# A three-helix minibinder against a bacterial DUF306 domain

A tryptophan on one of its strands marks the binding site of the target, a bacterial DUF306 domain-containing protein. The binder is a 72-residue miniprotein with three helices. All structures and rankings here are computed, and none has been checked by experiment.

Target sequence: MLYVLLGVAWLISFASSASSGDPKAPLNGPEPFPLLKEERLGELRLGLTEKEVKVKIPCKLKKGQEEYWAATGDFVQKWDYPDCGITLDMSSEGKGGKKTVSAILVTSPSLLQTKRAIGIGSTEQEVAAAYGDCQDKEMSETGRTFVAGSVYGGLIFSFGNGRVTSIFLGAGAE

Starting binder sequence: SEEKRQAQANSELTIVGFYVNGYRRLRGLMSPEKAQEMKDTIKERINGMMEKWKDNPEAQAKLEELMKEVED

The predicted pose of the binder on its target:
């Protein structure tokens, strides 16, 4: 039940207004971001170590500068593979520490696909068919973005001319 | 109790930190209008928490850092 935006939180209030007369529903509902555990882009998934990433991406790596994020308490470094259309957020608890994947962004020319077979160049209709059952309609904008799960944790598809131009898989809670 | 109250503050700080993290990662992927909505919503939440936890210097310091990261 975690959501990134107060606008999304406002929707949660509406959704939770099941008017049962007893709103004691547990705060600890089912897994709030199941797509984060289930999803991948090709063989890439959240939580991969640096060694695993280097084995799985045979492309030239350009590392960014490490940056501390007060929001998570982590040090975040971008690992950019421009020739392959892949960008990773690599996070560690300590400065200079061993990092794991905390977010994945793919763009052209990546051929990687989500677990439900959506990739760069898929149509918006194909995305809706594959992920419509978990769409966040409030944060999605027809023709521009499709949010599967939530902006807080899931997949975000961006469109240009009716086709996927980027796919983001990202976590807040992990 | 004071232990319970501090635990509540820590929990709320963790949640809003999560919102800031999501905003910072996603603001370039959304329309400018939607990104601004995310930003404004988070700032309103932080401002409300600053008032709620005004007697908690640790929470105040963290909220100030989070506000800077939202506006950065």

The tryptophan is target W69, followed by a loop containing A70, A71 and T72. The site also includes hydrophobic strand residues such as I156 and F168, and loops bearing M139, E141, V151 and Y152. Each trial makes one swap in the binder and is compared with the baseline, the best design up to that point.

## Helix 1 beside the target tryptophan

Trial 1 makes the swap N21A, and the design ranks far higher. In helix 1, N21 packs against target W69 and T72 and hydrogen-bonds to the backbone of A171. Alanine retains only the W69 contact, and binder E37 now lies near the like-charged target E138. These changes do not explain the gain by themselves. One inference is that the amide costs more in crowding or lost hydration than its hydrogen bond repays. N21A is carried forward into the baseline.

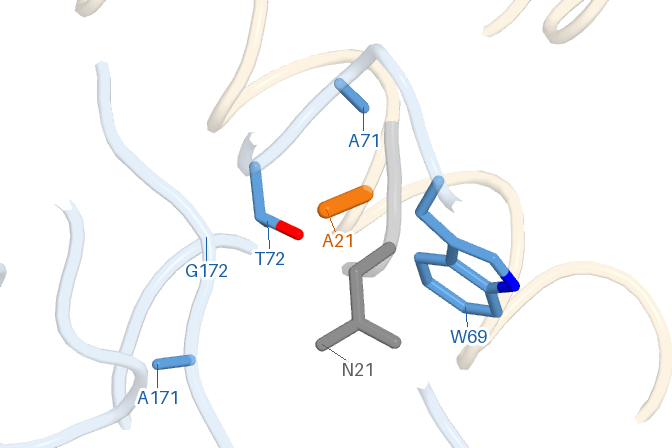
N21A near target W69, T72 and A171, with the old side chain in gray, the new one in orange and target residues in blue. Each close-up shows one of several predicted models, with close polar atoms joined by dashes; the text counts only contacts that most of the models share.

## Position 18 and outlying helix positions

In trial 2, F18D ranks lower. The helix 1 phenylalanine rests on target G172 and A173, and aspartate touches the same residues in a shifted pose. Glycine and alanine offer no countercharge, so a carboxylate probably suits this surface less well than a ring.

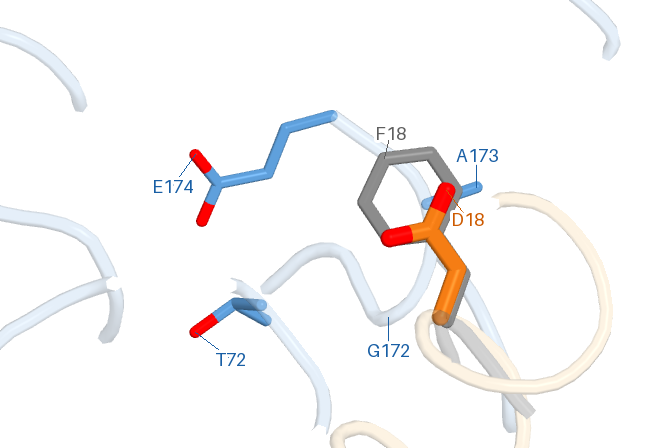
F18D near target G172 and A173, with the old binder laid onto the new pose.

Trial 3, T41K, leaves the ranking about where it was. Neither threonine nor lysine at this helix 2 position touches the target consistently, although the pose moves. The baseline keeps T41.

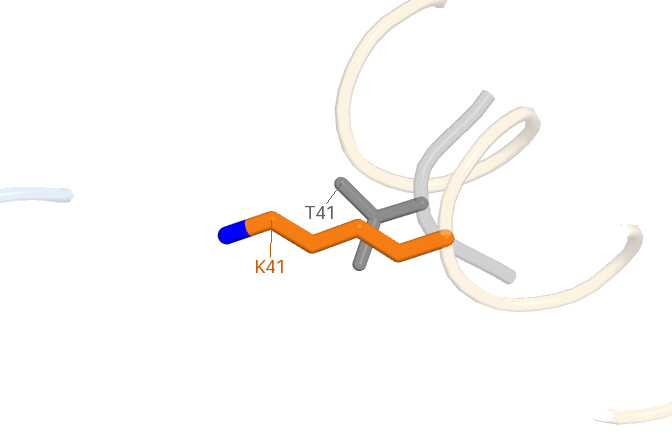
T41K, with no target residue close enough to be drawn.

With F18H in trial 4, the design ranks about level with the baseline. Histidine lies against target G172 and A173 as phenylalanine does. This suggests that a flat ring serves here even when it is fairly polar, but the swap offers no advantage and is not kept.

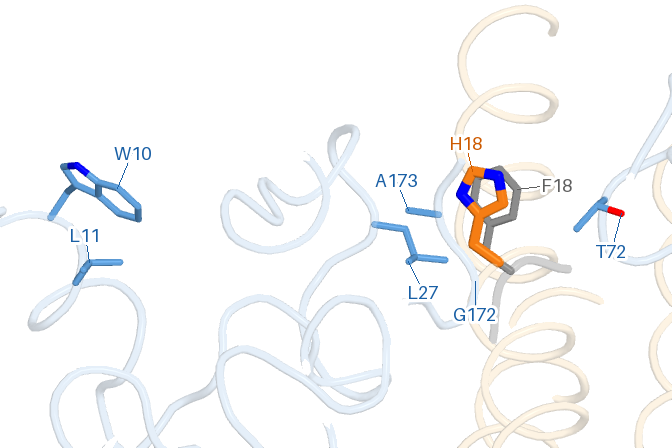
F18H with nearby target residues, including T72, G172 and A173.

Trial 5 introduces A7Q, and the ranking holds steady. Position 7, early in helix 1, has no stable target contact with either side chain. Elsewhere, binder F18 picks up target F33 and Y152, and binder M30 picks up M139, without evident benefit. A7 stays.

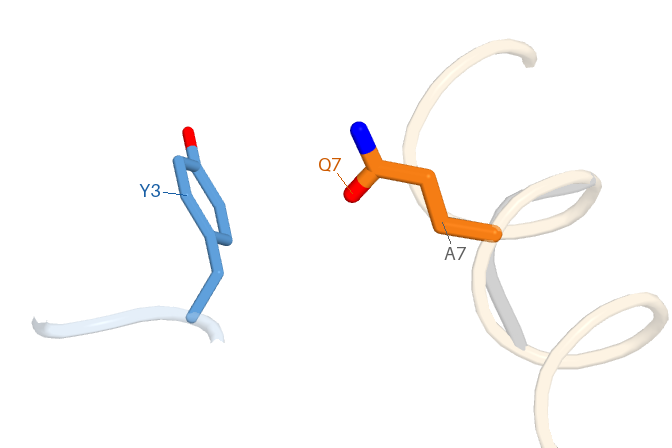
A7Q near target Y3, with the old binder laid onto the new pose.

## The binder loop and the target's hydrophobic patch

S31A, in trial 6, ranks lower. Serine, in the loop between helices 1 and 2, hydrogen-bonds to target E141 and packs against R144. Alanine still touches R144 but has no hydroxyl for the bond, and binder K34 also loses its packing on E141. The weakened link to this glutamate is a likely cause.

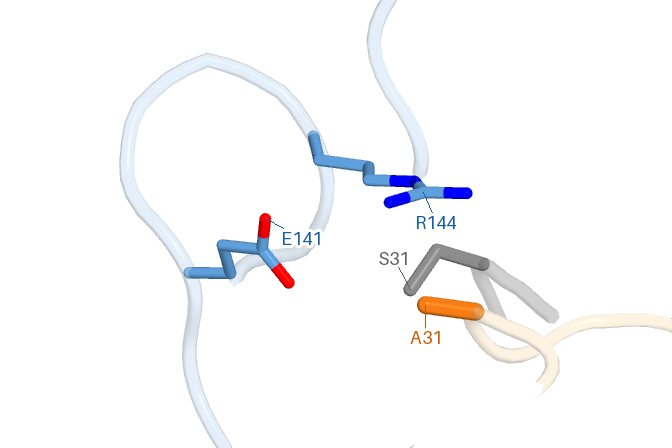
S31A beside target E141 and R144.

Trial 7 tests L26Y, which ranks far lower. The helix 1 leucine sits on a nonpolar patch formed by target V151, I156 and F168. Tyrosine keeps these contacts, reaches Y152 and G170, and hydrogen-bonds to the backbone of V151, G153 and G170. However, the pose shifts and binder L29 loses target L105. The ring appears too bulky for the space, and its added contacts do not compensate.

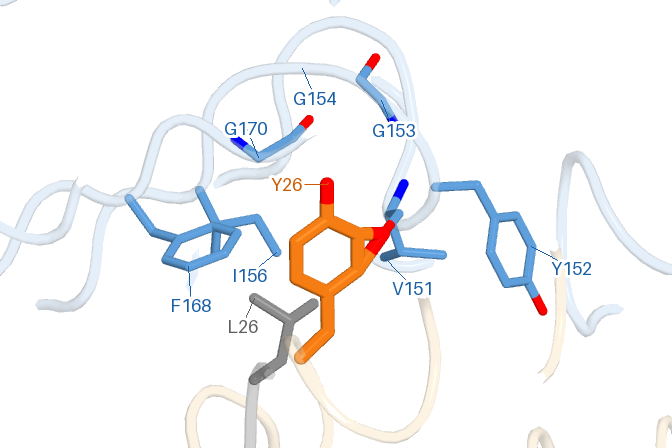
L26Y among target V151, Y152, G153, I156, F168 and G170.

## Helix 3 at the loop after the tryptophan

The swap in trial 8 is E69V, and it ranks far lower. Binder E69, in helix 3, packs against target W69 and A70 and hydrogen-bonds to the backbone of A70 and A71. Valine only grazes the two alanines. The pose changes, and binder R24 loses both its salt bridge to target E67 and its packing on W69. A short, nonpolar side chain seems unable to hold this edge of the interface in place.

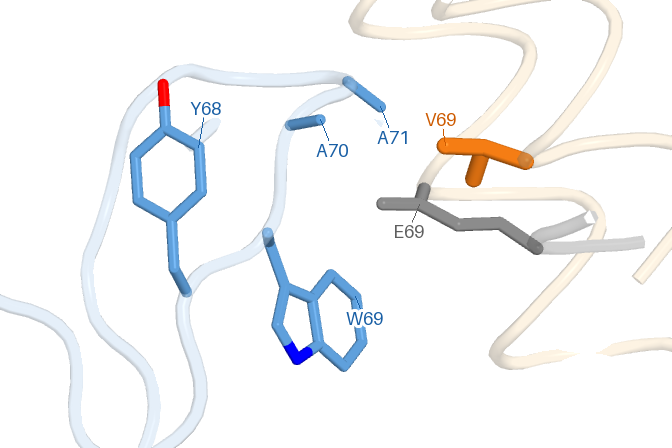
Binder E69V beside target Y68, W69, A70 and A71.

## Nonpolar contacts from helices 1 and 2

In trial 9, L29R ranks far lower. Leucine, at the end of helix 1, packs on target L105 and F168. Arginine meets the same residues in an altered pose but gains no salt bridge. Placing an unpaired charge against a hydrophobic surface plausibly accounts for the drop, which new packing by binder F18 and M30 does not offset.

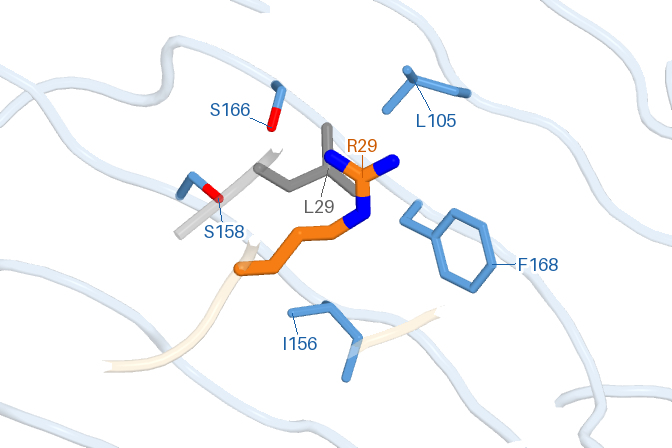
L29R near target L105, I156 and F168.

Trial 10 makes M38F, and the design ranks lower. The helix 2 methionine spans target M139, V151 and Y152. Phenylalanine retains V151 and Y152 but loses M139 as the pose shifts. A flexible chain may follow this uneven surface better than a rigid ring.

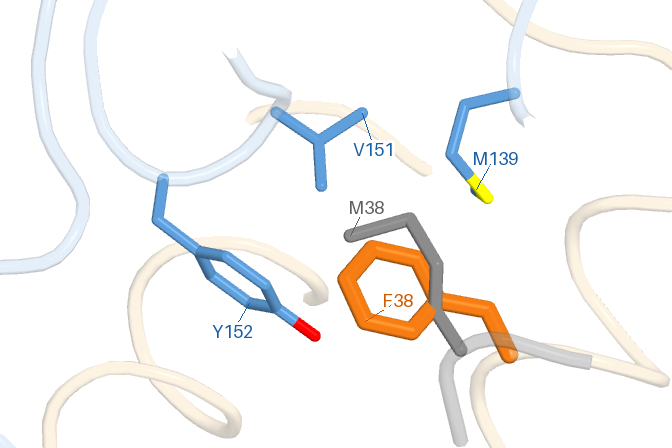
M38F beside target M139, V151 and Y152.

## The flanks of the interface

E69S, in trial 11, ranks far lower. The swap removes the binder glutamate that packs on target W69 and bonds to the backbone of A70 and A71. The prediction settles on no reliable pose, so the serine's contacts cannot be described. Serine can form hydrogen bonds, but it may be too short to stand in for glutamate.

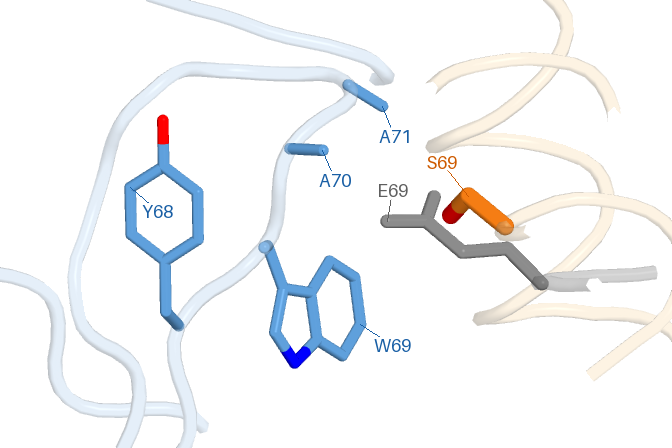
Binder E69S with target Y68, W69, A70 and A71.

Trial 12, A7E, ranks about the same as the baseline. Like alanine and glutamine, glutamate at position 7 forms no lasting contact with the target. Binder M30 gains target M139 and binder E37 moves away from E138, to little net effect. The swap is not retained.

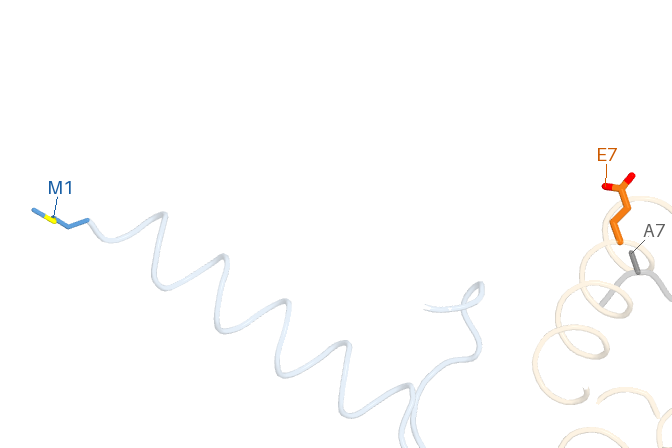
A7E near target M1.

With S31Q, trial 13 ranks lower. Glutamine trades the serine's hydrogen bond to target E141 for one to R144, and binder K34 again loses its packing on E141. Both replacements at this loop position give up the same contacts, which suggests that E141 is the partner that matters.

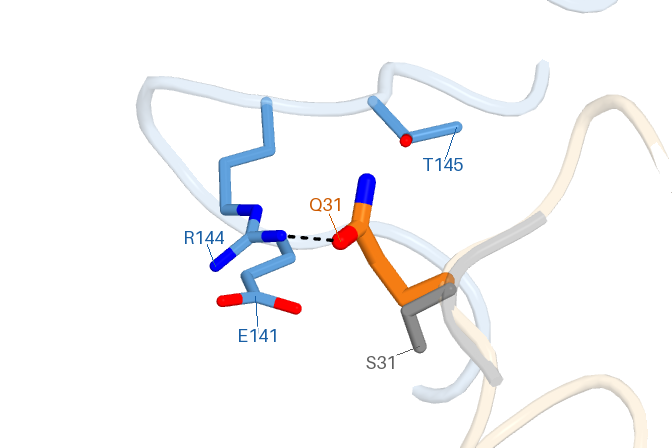
S31Q near target E141, R144 and T145, with the old binder laid onto the new pose.

## Helix 1 against the target's loops and strands

Trial 14 tests F18E, which ranks lower. Glutamate takes over the ring's contacts with target G172 and A173, and the pose shifts, as it does with aspartate. Both acids fall behind while histidine keeps pace, so negative charge, loss of the ring, or both may be responsible.

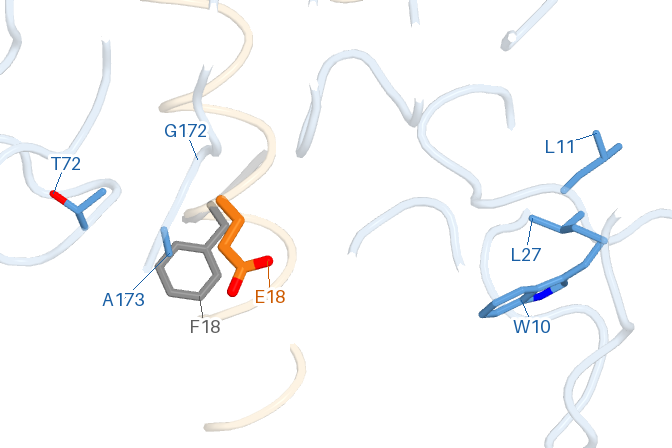
F18E with nearby target residues, including T72, G172 and A173.

In trial 15, L26V ranks higher. Valine keeps the leucine's packing on target I156 and F168 but no longer reaches V151. In the shifted pose, binder R25 gains a hydrogen bond to the backbone of G172, binder F18 meets F33, and binder M30 meets M139. Binder L29 leaves L105, and binder E37 draws away from the like-charged E138.

The new F18 and M30 contacts also appear in trials that bring no gain, so they are unlikely to be the whole explanation. Taken with the tyrosine result, the outcome suggests that a smaller nonpolar side chain lets helix 1 settle more comfortably. L26V joins N21A in the baseline.

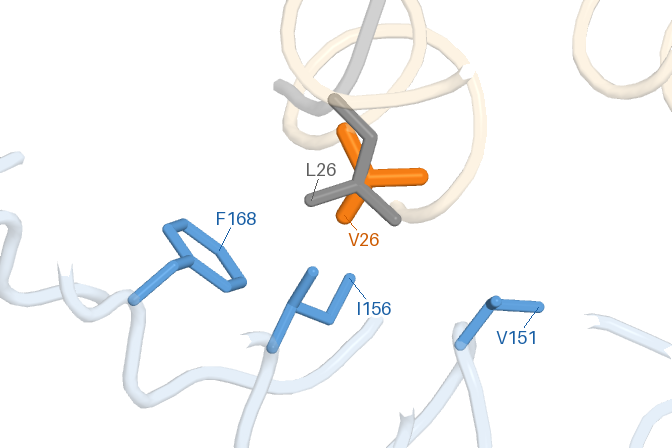
L26V beside target V151, I156 and F168.

## Helix 3 and the start of helix 2

E69M, in trial 16, ranks lower than the updated baseline. Methionine is long enough to pack on target W69, A70 and A71, but it lacks the glutamate's hydrogen bonds to their loop backbone. The loss is milder than with valine or serine on the earlier baseline. Length thus appears to supply part of the binder glutamate's contribution, and the carboxylate the rest.

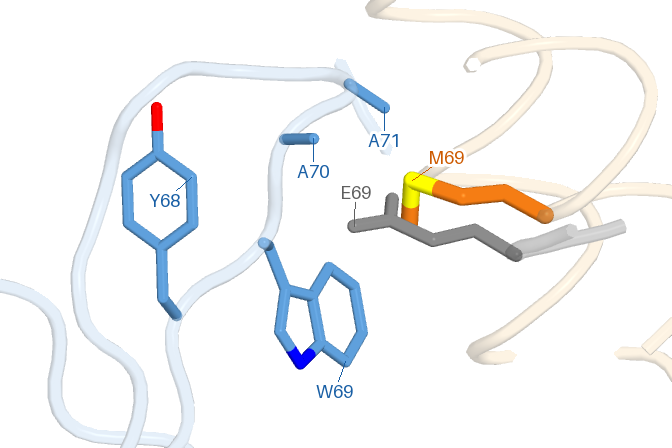
Binder E69M beside target Y68, W69, A70 and A71.

Trial 17 makes P32Q, with no appreciable change in rank. Proline, at the start of helix 2, only brushes target R144, and glutamine has no consistent contact. The position appears peripheral, and P32 remains.

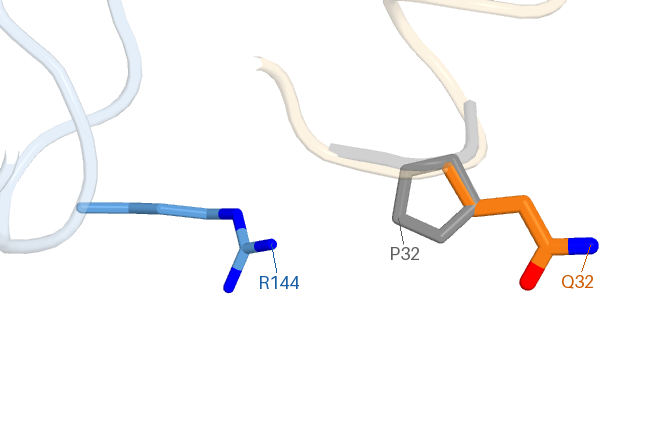
P32Q near target R144.

## What the target favors

The best design carries N21A and L26V. It ranks far higher than the starting binder, and its interface is predicted with confidence.

Final binder sequence: SEEKRQAQANSELTIVGFYVAGYRRVRGLMSPEKAQEMKDTIKERINGMMEKWKDNPEAQAKLEELMKEVED

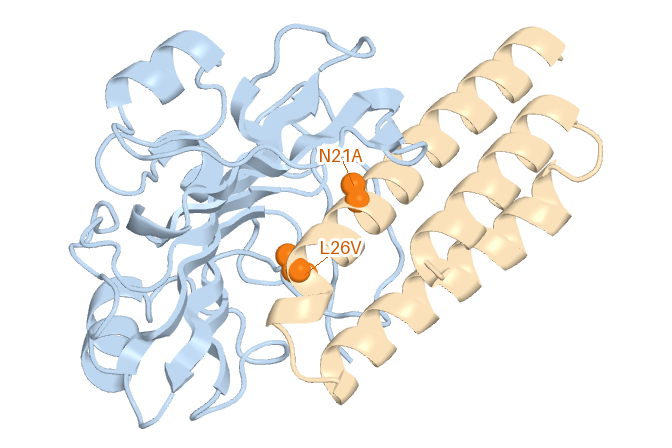
The final complex, with the target in pale blue, the binder in pale orange and the side chains that differ from the start as orange spheres.

The predictions favor compact, nonpolar side chains where helix 1 meets the target: alanine at binder position 21 against W69, and valine at 26 against I156 and F168. They also favor leucine at 29 on target F168, a ring at 18 over G172 and A173, and methionine at 38 across M139, V151 and Y152.

Polar contacts are favored where the side chain matches a specific partner. Binder E69 reaches the backbone of target A70 and A71, and binder S31 bonds to E141. In the final model, binder R24 and R25 form salt bridges with target E67 and D89, although neither arginine is tested by a swap.

The predictions disfavor tyrosine at binder position 26, arginine at 29, acids at 18, phenylalanine at 38, and replacements that remove the hydrogen bonds made by S31 or E69. Binder positions 7, 32 and 41 tolerate the swaps tried but offer no predicted gain.